Mutating a minibinder against a KTSC domain-containing protein

The target is a KTSC domain-containing protein from Paenibacillus.

Target sequence: MPKMLESDADLFTAALSQTPVSVWQTDADGVYHEVDRGIIEKFTNKSVRLSTRTDDIAYYFRDDGTLFRAET

Starting binder sequence: RVRVEIERGMPNPEAAIRMLAAFQELDPEDSIERLRTRRVIFNFGRPERLSPRQRRIIETAARISSAAVEVADSQ

Predicted complex (target, then binder):
Amino acid sequence: MPKMLESDADLFTAALSQTPVSVWQTDADGVYHEVDRGIIEKFTNKSVRLSTRTDDIAYYFRDDGTLFRAET
Amino acid sequence: RVRVEIERGMPNPEAAIRMLAAFQELDPEDSIERLRTRRVIFNFGRPERLSPRQRRIIETAARISSAAVEVADSQ
Repeated sequence: MPKMLESDADLFTAALSQTPVSVWQTDADGVYHEVDRGIIEKFTNKSVRLSTRTDDIAYYFRDDGTLFRAET
Repeated sequence: RVRVEIERGMPNPEAAIRMLAAFQELDPEDSIERLRTRRVIFNFGRPERLSPRQRRIIETAARISSAAVEVADSQ
């Protein structure tokens, strides 16, 4: 089953295990769309840093319009 | 959504990355090292959620690198 990464423990576990994650963000209508995929490299209480599938570095805020989903 | 991309070959890319990563409280040095071959992308969420100070930092970093500040119609 897909698992949303809501807590610091969830994010830490995904980063340590190098679990692929997807990033989902709402548009103005409140509908979530997948906007990125990658591996969590580091995070704080404010932000998550991903290494994307194209080897880019992407930063995302941990705000109420952004979700991180573990891909198994 | 507010988004800034920093690429190799833009002016002052290391300074821009340091400015943008600092208020996300993440170490920029790995991102600067990666800039040799890829982009560093900052996604700041909804523009109305940003403080005036955060907006000024984003705009300054974009200006020193001649980068665009992209604002999506997600409000």

All structures and binding effects here are model predictions, not experimental findings.

Problem: What happens when the binder's second strand receives the mutation Asn43Tyr?

Solution: It is predicted to be harmful. Asn43 hydrogen-bonds to the backbone of target Tyr59 through both main chain and side chain, and rests against target Tyr60. With tyrosine, the binder cannot be placed reliably, perhaps because the ring is too bulky. The starting design remains the running best.

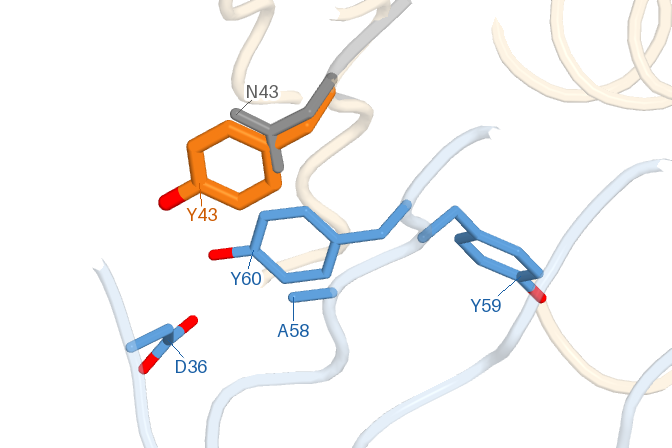
Asn43Tyr, with the old side chain gray, the new one orange, and target residues including Tyr59 and Tyr60 blue. Each close-up shows one of several predicted models, with close polar atoms joined by dashes; the discussion ignores those that don't recur across predictions.

Problem: How does Ser74Pro, in the binder's tail, fare?

Solution: The model finds binding more likely. Serine touches only target Asp27, whereas proline lies against target Gln25, Thr26, Asp27, His33 and Val35. Its ring probably supplies nonpolar surface while stiffening the tail. The mutation is kept.

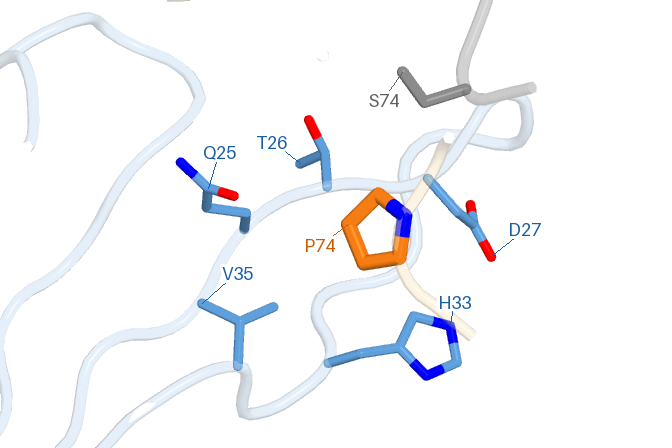
Ser74Pro near target Gln25, Asp27 and His33, with the old binder laid onto the new pose.

Problem: What about Asp30His in the second helix, with Ile41Val in the second strand?

Solution: The pair is predicted to be very harmful and is dropped. Asp30 forms salt bridges with target Lys42 and Arg49, while Ile41 pairs with the target's strand and contacts its Asp56 and Ala58. The variant has no dependable pose, so lost charge and reduced packing are only possible causes.

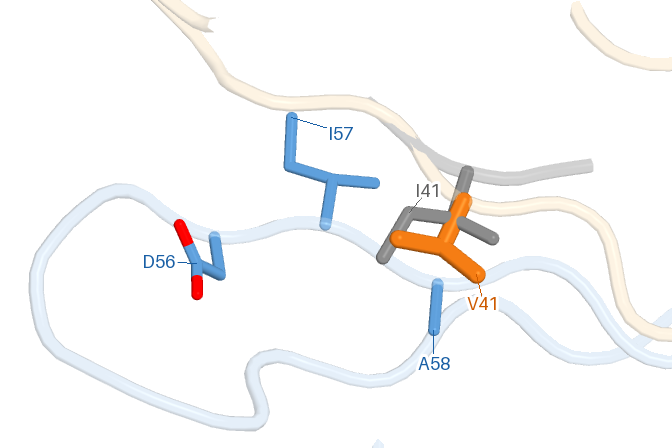
Ile41Val beside target Asp56, Ile57 and Ala58.

Problem: What follows from Glu25Gly, in the loop between the helices, with Ser31Ala in the second helix?

Solution: Binding is less likely, by the model, and the running best stands. Glycine gives up a salt bridge to target Lys46 and only grazes target Thr44. Alanine replaces contact with target Ile57 and a hydrogen bond to target Tyr59 with packing against that tyrosine. Binder Arg1 also loses its contacts, and no single cause can be isolated.

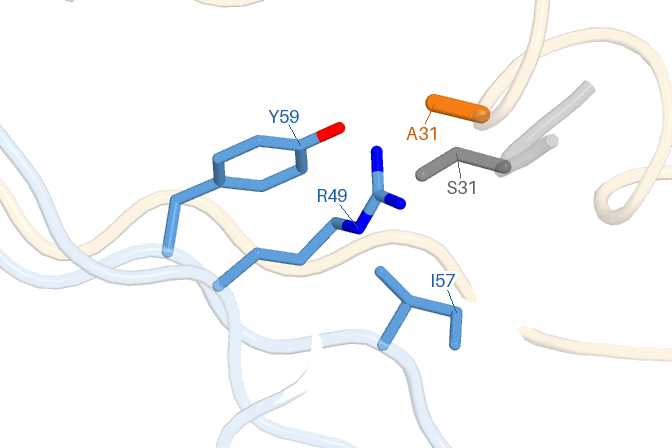
Ser31Ala among target Arg49, Ile57 and Tyr59.

Problem: How do the loop mutations Leu26Ile and Arg49Tyr do together?

Solution: They are predicted to be harmless but bring no gain, and are not kept. Isoleucine retains most of leucine's neighbours, exchanging target Thr44 for target Val48 and Arg49. The binder's own position 49 trades a salt bridge with target Asp64 for contact with target Asp63. Gains and losses may cancel.

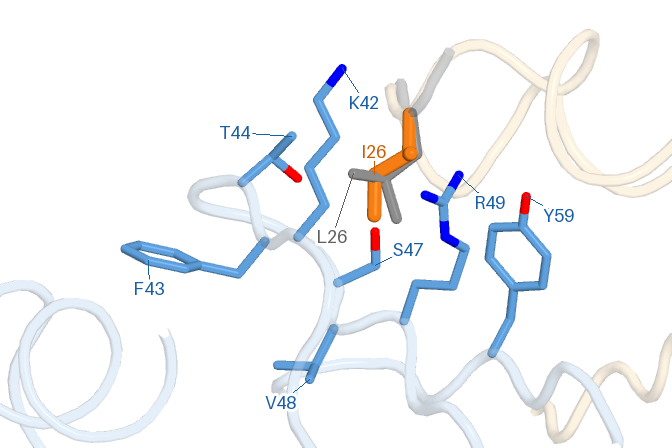
Leu26Ile with target Phe43, Thr44, Val48 and Tyr59.

Problem: What do Glu25Gln and, at the binder's tip, Gln75Tyr do?

Solution: They make binding much less likely in the model and are discarded. Glutamine still touches target Lys46 but lacks the charge for a salt bridge. Tyrosine settles against target His33 and Val35, where Gln75 hardly reaches. Binder Leu26 and Ser31 lose some packing, but the contacts do not clearly explain so large a setback.

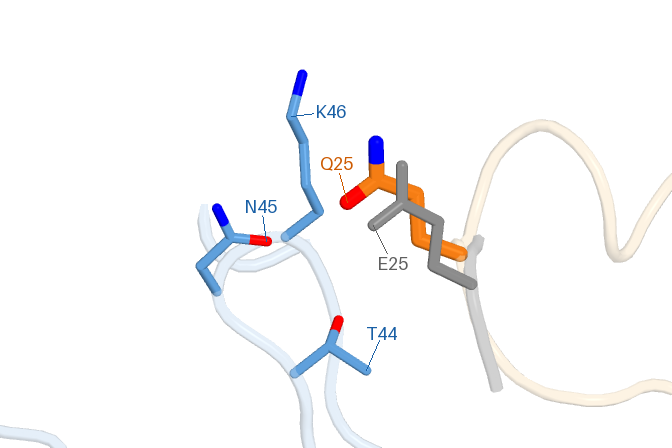
Glu25Gln beside target Thr44, Asn45 and Lys46.

Problem: What if Ser31Ala is paired with Arg34Ala, one helical turn away?

Solution: This step is predicted to be helpful, and both mutations are kept. Ala31 lies against target Tyr59 and Ala34 against target Ile57. Removing Arg34 ends a salt bridge with target Glu41 and a like-charge approach to target Arg49, but binder Arg38 takes over both and adds a hydrogen bond to target Ser51. The smaller side chains may make room for it.

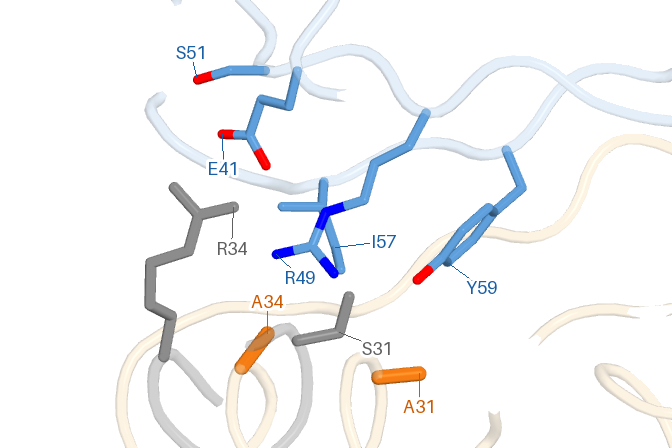
Ser31Ala and Arg34Ala with target Glu41, Ile57 and Tyr59.

Problem: What is the effect of Phe23Leu in the first helix?

Solution: Predicted binding is about unchanged, and Phe23 stays. Leucine largely loses touch with target Phe61, while binder Gln24 and Leu26 gain contacts with target Ser47. Either these compensate or the contact between the rings contributes little.

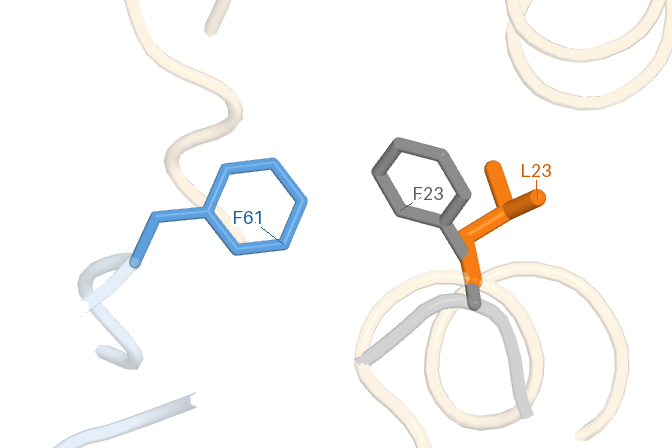
Phe23Leu beside target Phe61.

Problem: How does the loop between the helices take Glu25Gly with Leu26Ala?

Solution: By the model, the variant is far more likely to bind, and it becomes the running best. Gly25 exchanges the salt bridge to target Lys46 for a backbone hydrogen bond to target Thr44, and Ala26 still meets target Tyr59. The backbones of binder Gln24 and Asp30 gain bonds to target Ser47 and Arg49, respectively. A trimmer, more flexible loop probably lets the main chain settle closer. Like Ser31Ala, Glu25Gly fares differently in different company.

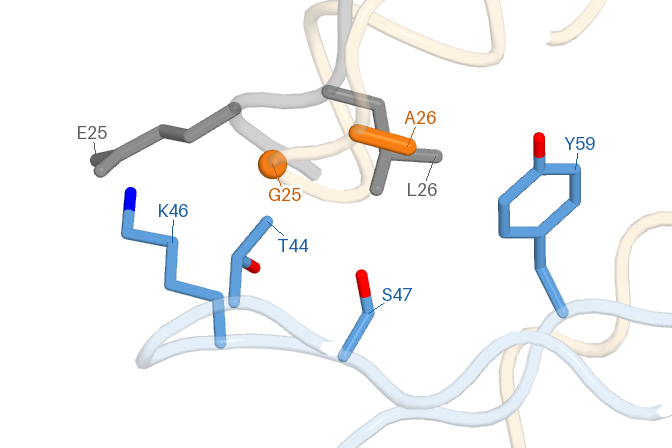
Glu25Gly and Leu26Ala with target Thr44, Lys46, Ser47 and Tyr59.

Problem: Valine generally suits strands, so what does Asn43Val do?

Solution: It is predicted to be harmful, and Asn43 stays. Valine preserves the backbone pairing with target Tyr59 and the contact with target Tyr60, but its side chain cannot hydrogen-bond. This suggests a preference for a small polar residue.

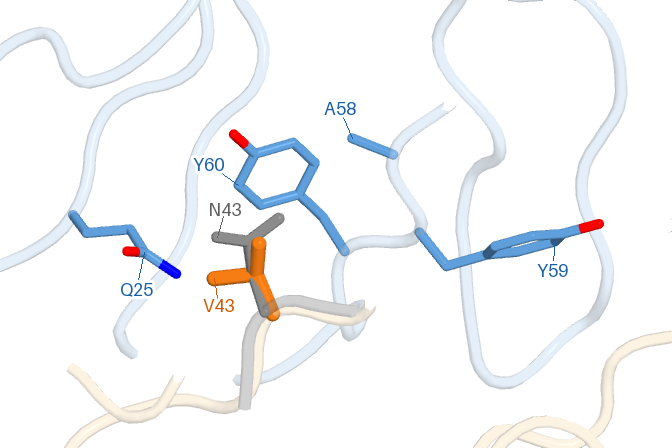
Asn43Val near target Gln25, Tyr59 and Tyr60.

Problem: And Asn43Asp, together with Gln24Met in the first helix?

Solution: The model rates the pair harmless, with no advantage, so neither is kept. Aspartate maintains the strand pairing and hydrogen-bonds to target Gln25, consistent with a small polar residue fitting here. Methionine extends glutamine's packing on target Tyr59 and Phe61 to target Ser47 and Tyr60.

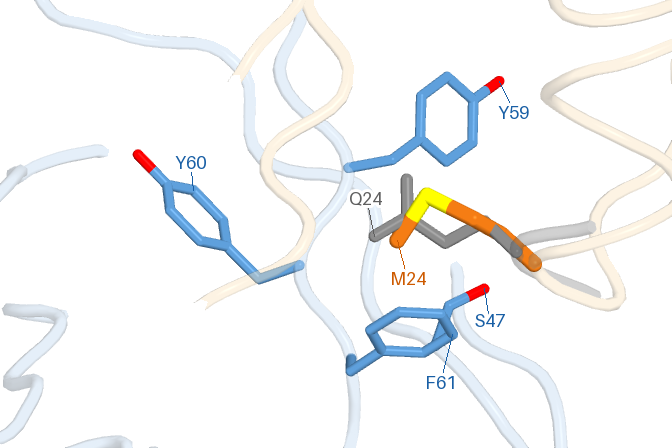
Gln24Met with target Ser47, Tyr59, Tyr60 and Phe61.

Problem: What comes of Arg1Ser, at the start of the first strand?

Solution: It is predicted to be helpful and is carried forward. Arginine merely brushes target Gln25 and Val35, whereas serine hydrogen-bonds to that glutamine. Binder Asn43 shifts its side-chain bond from the backbone of target Tyr59 to target Gln25, and binder Gln24 gains a bond to that tyrosine's backbone. A short polar side chain seems to fit this network better than a long charged one.

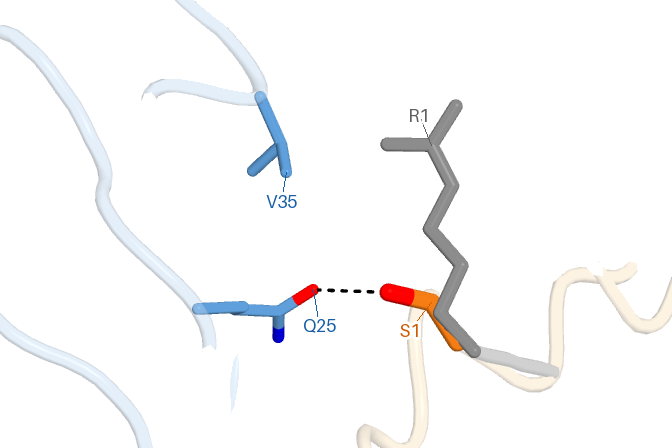
Arg1Ser beside target Gln25 and Val35.

Problem: How do Arg39Gln and Arg46Asp, in the loops flanking the second strand, fare?

Solution: The model makes binding less likely, so both arginines stay. Gln39 keeps the backbone pairing with target Ile57 but loses the salt bridge to target Asp56. Asp46 moves a hydrogen bond from the backbone of target Thr26 to that of target Ala28, and sits against target Asp27. Making the binder more negative near these aspartates plausibly hurts, though neither mutation is tested alone.

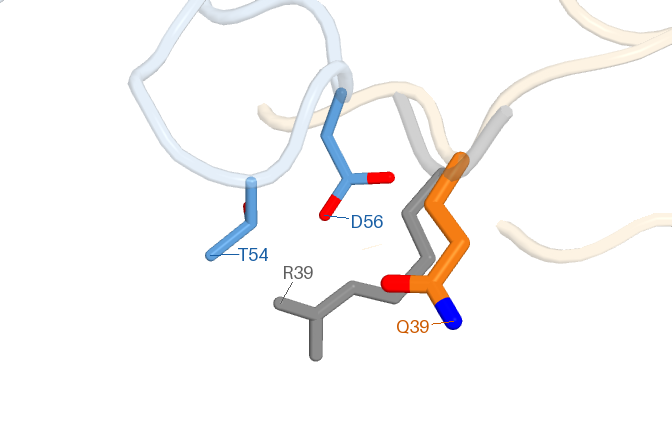
Arg39Gln near target Thr54 and Asp56.

Problem: What if Gln24Met comes with Arg46Pro?

Solution: The combination is predicted to be harmful and is set aside. Methionine adds contact with target Tyr60 but forfeits glutamine's bond to the backbone of target Tyr59. Proline only skims target Thr26, losing arginine's hydrogen bond there and its packing against target Asp27 and Ala28. The binder's tail also sheds contacts, and either mutation could be responsible.

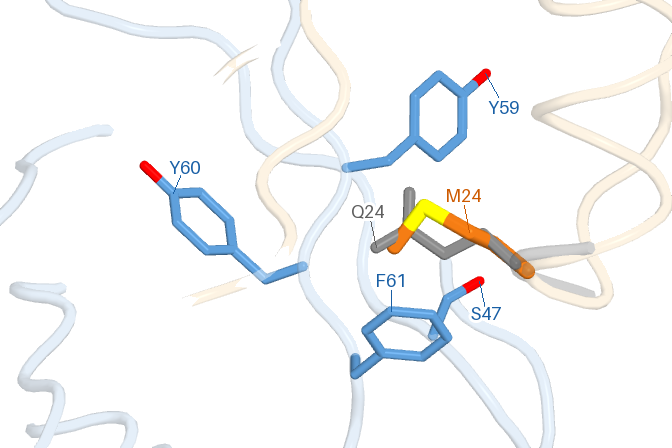
Gln24Met among target Ser47, Tyr59, Tyr60 and Phe61.

Problem: What results from the reversion Ala31Ser, with Arg38Asp in the loop after the second helix?

Solution: Binding becomes far less likely, by the model, and the running best is unchanged. Serine regains its hydrogen bond to target Tyr59. Aspartate, however, finds no lasting partner, whereas Arg38 engages target Glu41, Ser51, Asp55 and Ile57. A short acid probably suits this partly acidic patch poorly, although the serine may share the blame.

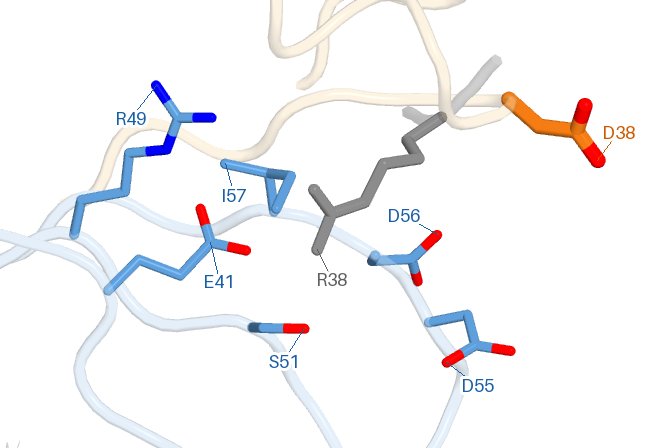
Arg38Asp with target Glu41, Ser51, Asp55 and Ile57.

Problem: What does Gln24Tyr do on its own?

Solution: It is predicted to be very harmful, and Gln24 stays. Tyrosine adds packing against target Ser47 and Tyr60 but loses the bond to the backbone of target Tyr59, while binder Arg46, Asp73 and Pro74 lose contacts. Methionine reaches the same neighbours harmlessly when paired with Asn43Asp, so the rigid ring's bulk may be the trouble.

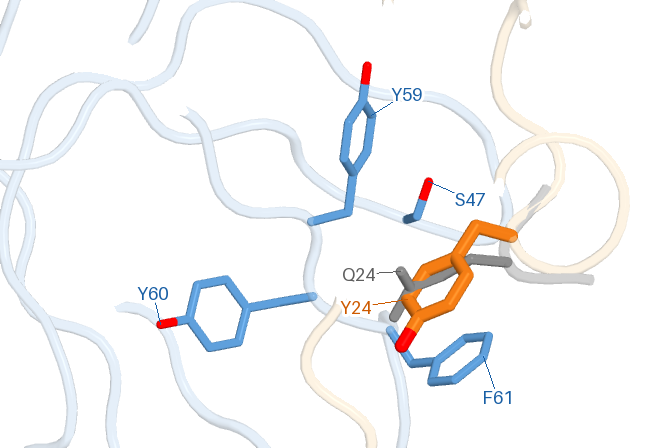
Gln24Tyr beside target Ser47, Tyr59, Tyr60 and Phe61.

Problem: How does the binder respond to Arg39Leu with Ile41Arg, just before and within the second strand?

Solution: The model finds this strongly harmful, and neither mutation is kept. Arg39 and Ile41 both pair with the target's backbone and touch its Asp56, but the variant yields no trustworthy complex. Leucine cannot form Arg39's salt bridge, and arginine may fit badly where isoleucine meets target Ala58.

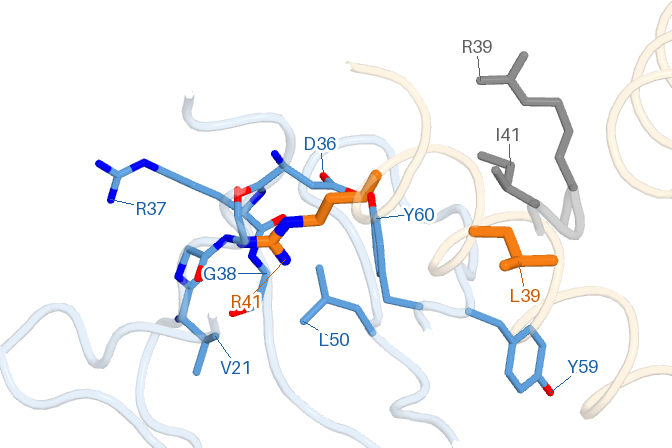
Arg39Leu and Ile41Arg near target Asp36, Tyr59 and Tyr60, with the variant laid onto the earlier design's pose.

The best design overall carries Arg1Ser, Glu25Gly, Leu26Ala, Ser31Ala, Arg34Ala and Ser74Pro. Its interface is confidently modelled, and it is predicted to be far more likely to bind than the start.

Final sequence: SVRVEIERGMPNPEAAIRMLAAFQGADPEDAIEALRTRRVIFNFGRPERLSPRQRRIIETAARISSAAVEVADPQ

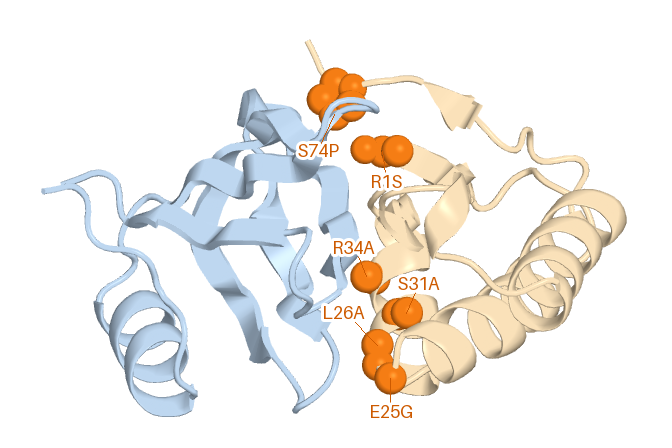
The whole final complex, with the target pale blue, the binder pale orange and side chains that differ from the start as orange spheres.

The predictions favor a binder whose residues 39 to 44 run along the target from Asp56 to Phe61, pairing backbones with its Ile57 and Tyr59. Binder Val40, Ile41, Phe42 and Phe44 supply nonpolar packing, and position 43 prefers a small polar side chain. Binder arginines at 38, 39 and 46 suit the acidic surroundings of target Glu41, Asp56 and Asp27, while binder Asp30 complements target Lys42, though this evidence comes from paired mutations.

Around that core, the model favors small binder residues: serine at 1, glycine at 25 together with alanine at 26, and alanines together at 31 and 34. It also favors proline at 74, with glutamine a good fit at 24. The predictions argue against tyrosine at binder positions 24 or 43, valine at 43, and combinations that replace binder Ile41 or remove the charges at 30, 38, 39 or 46.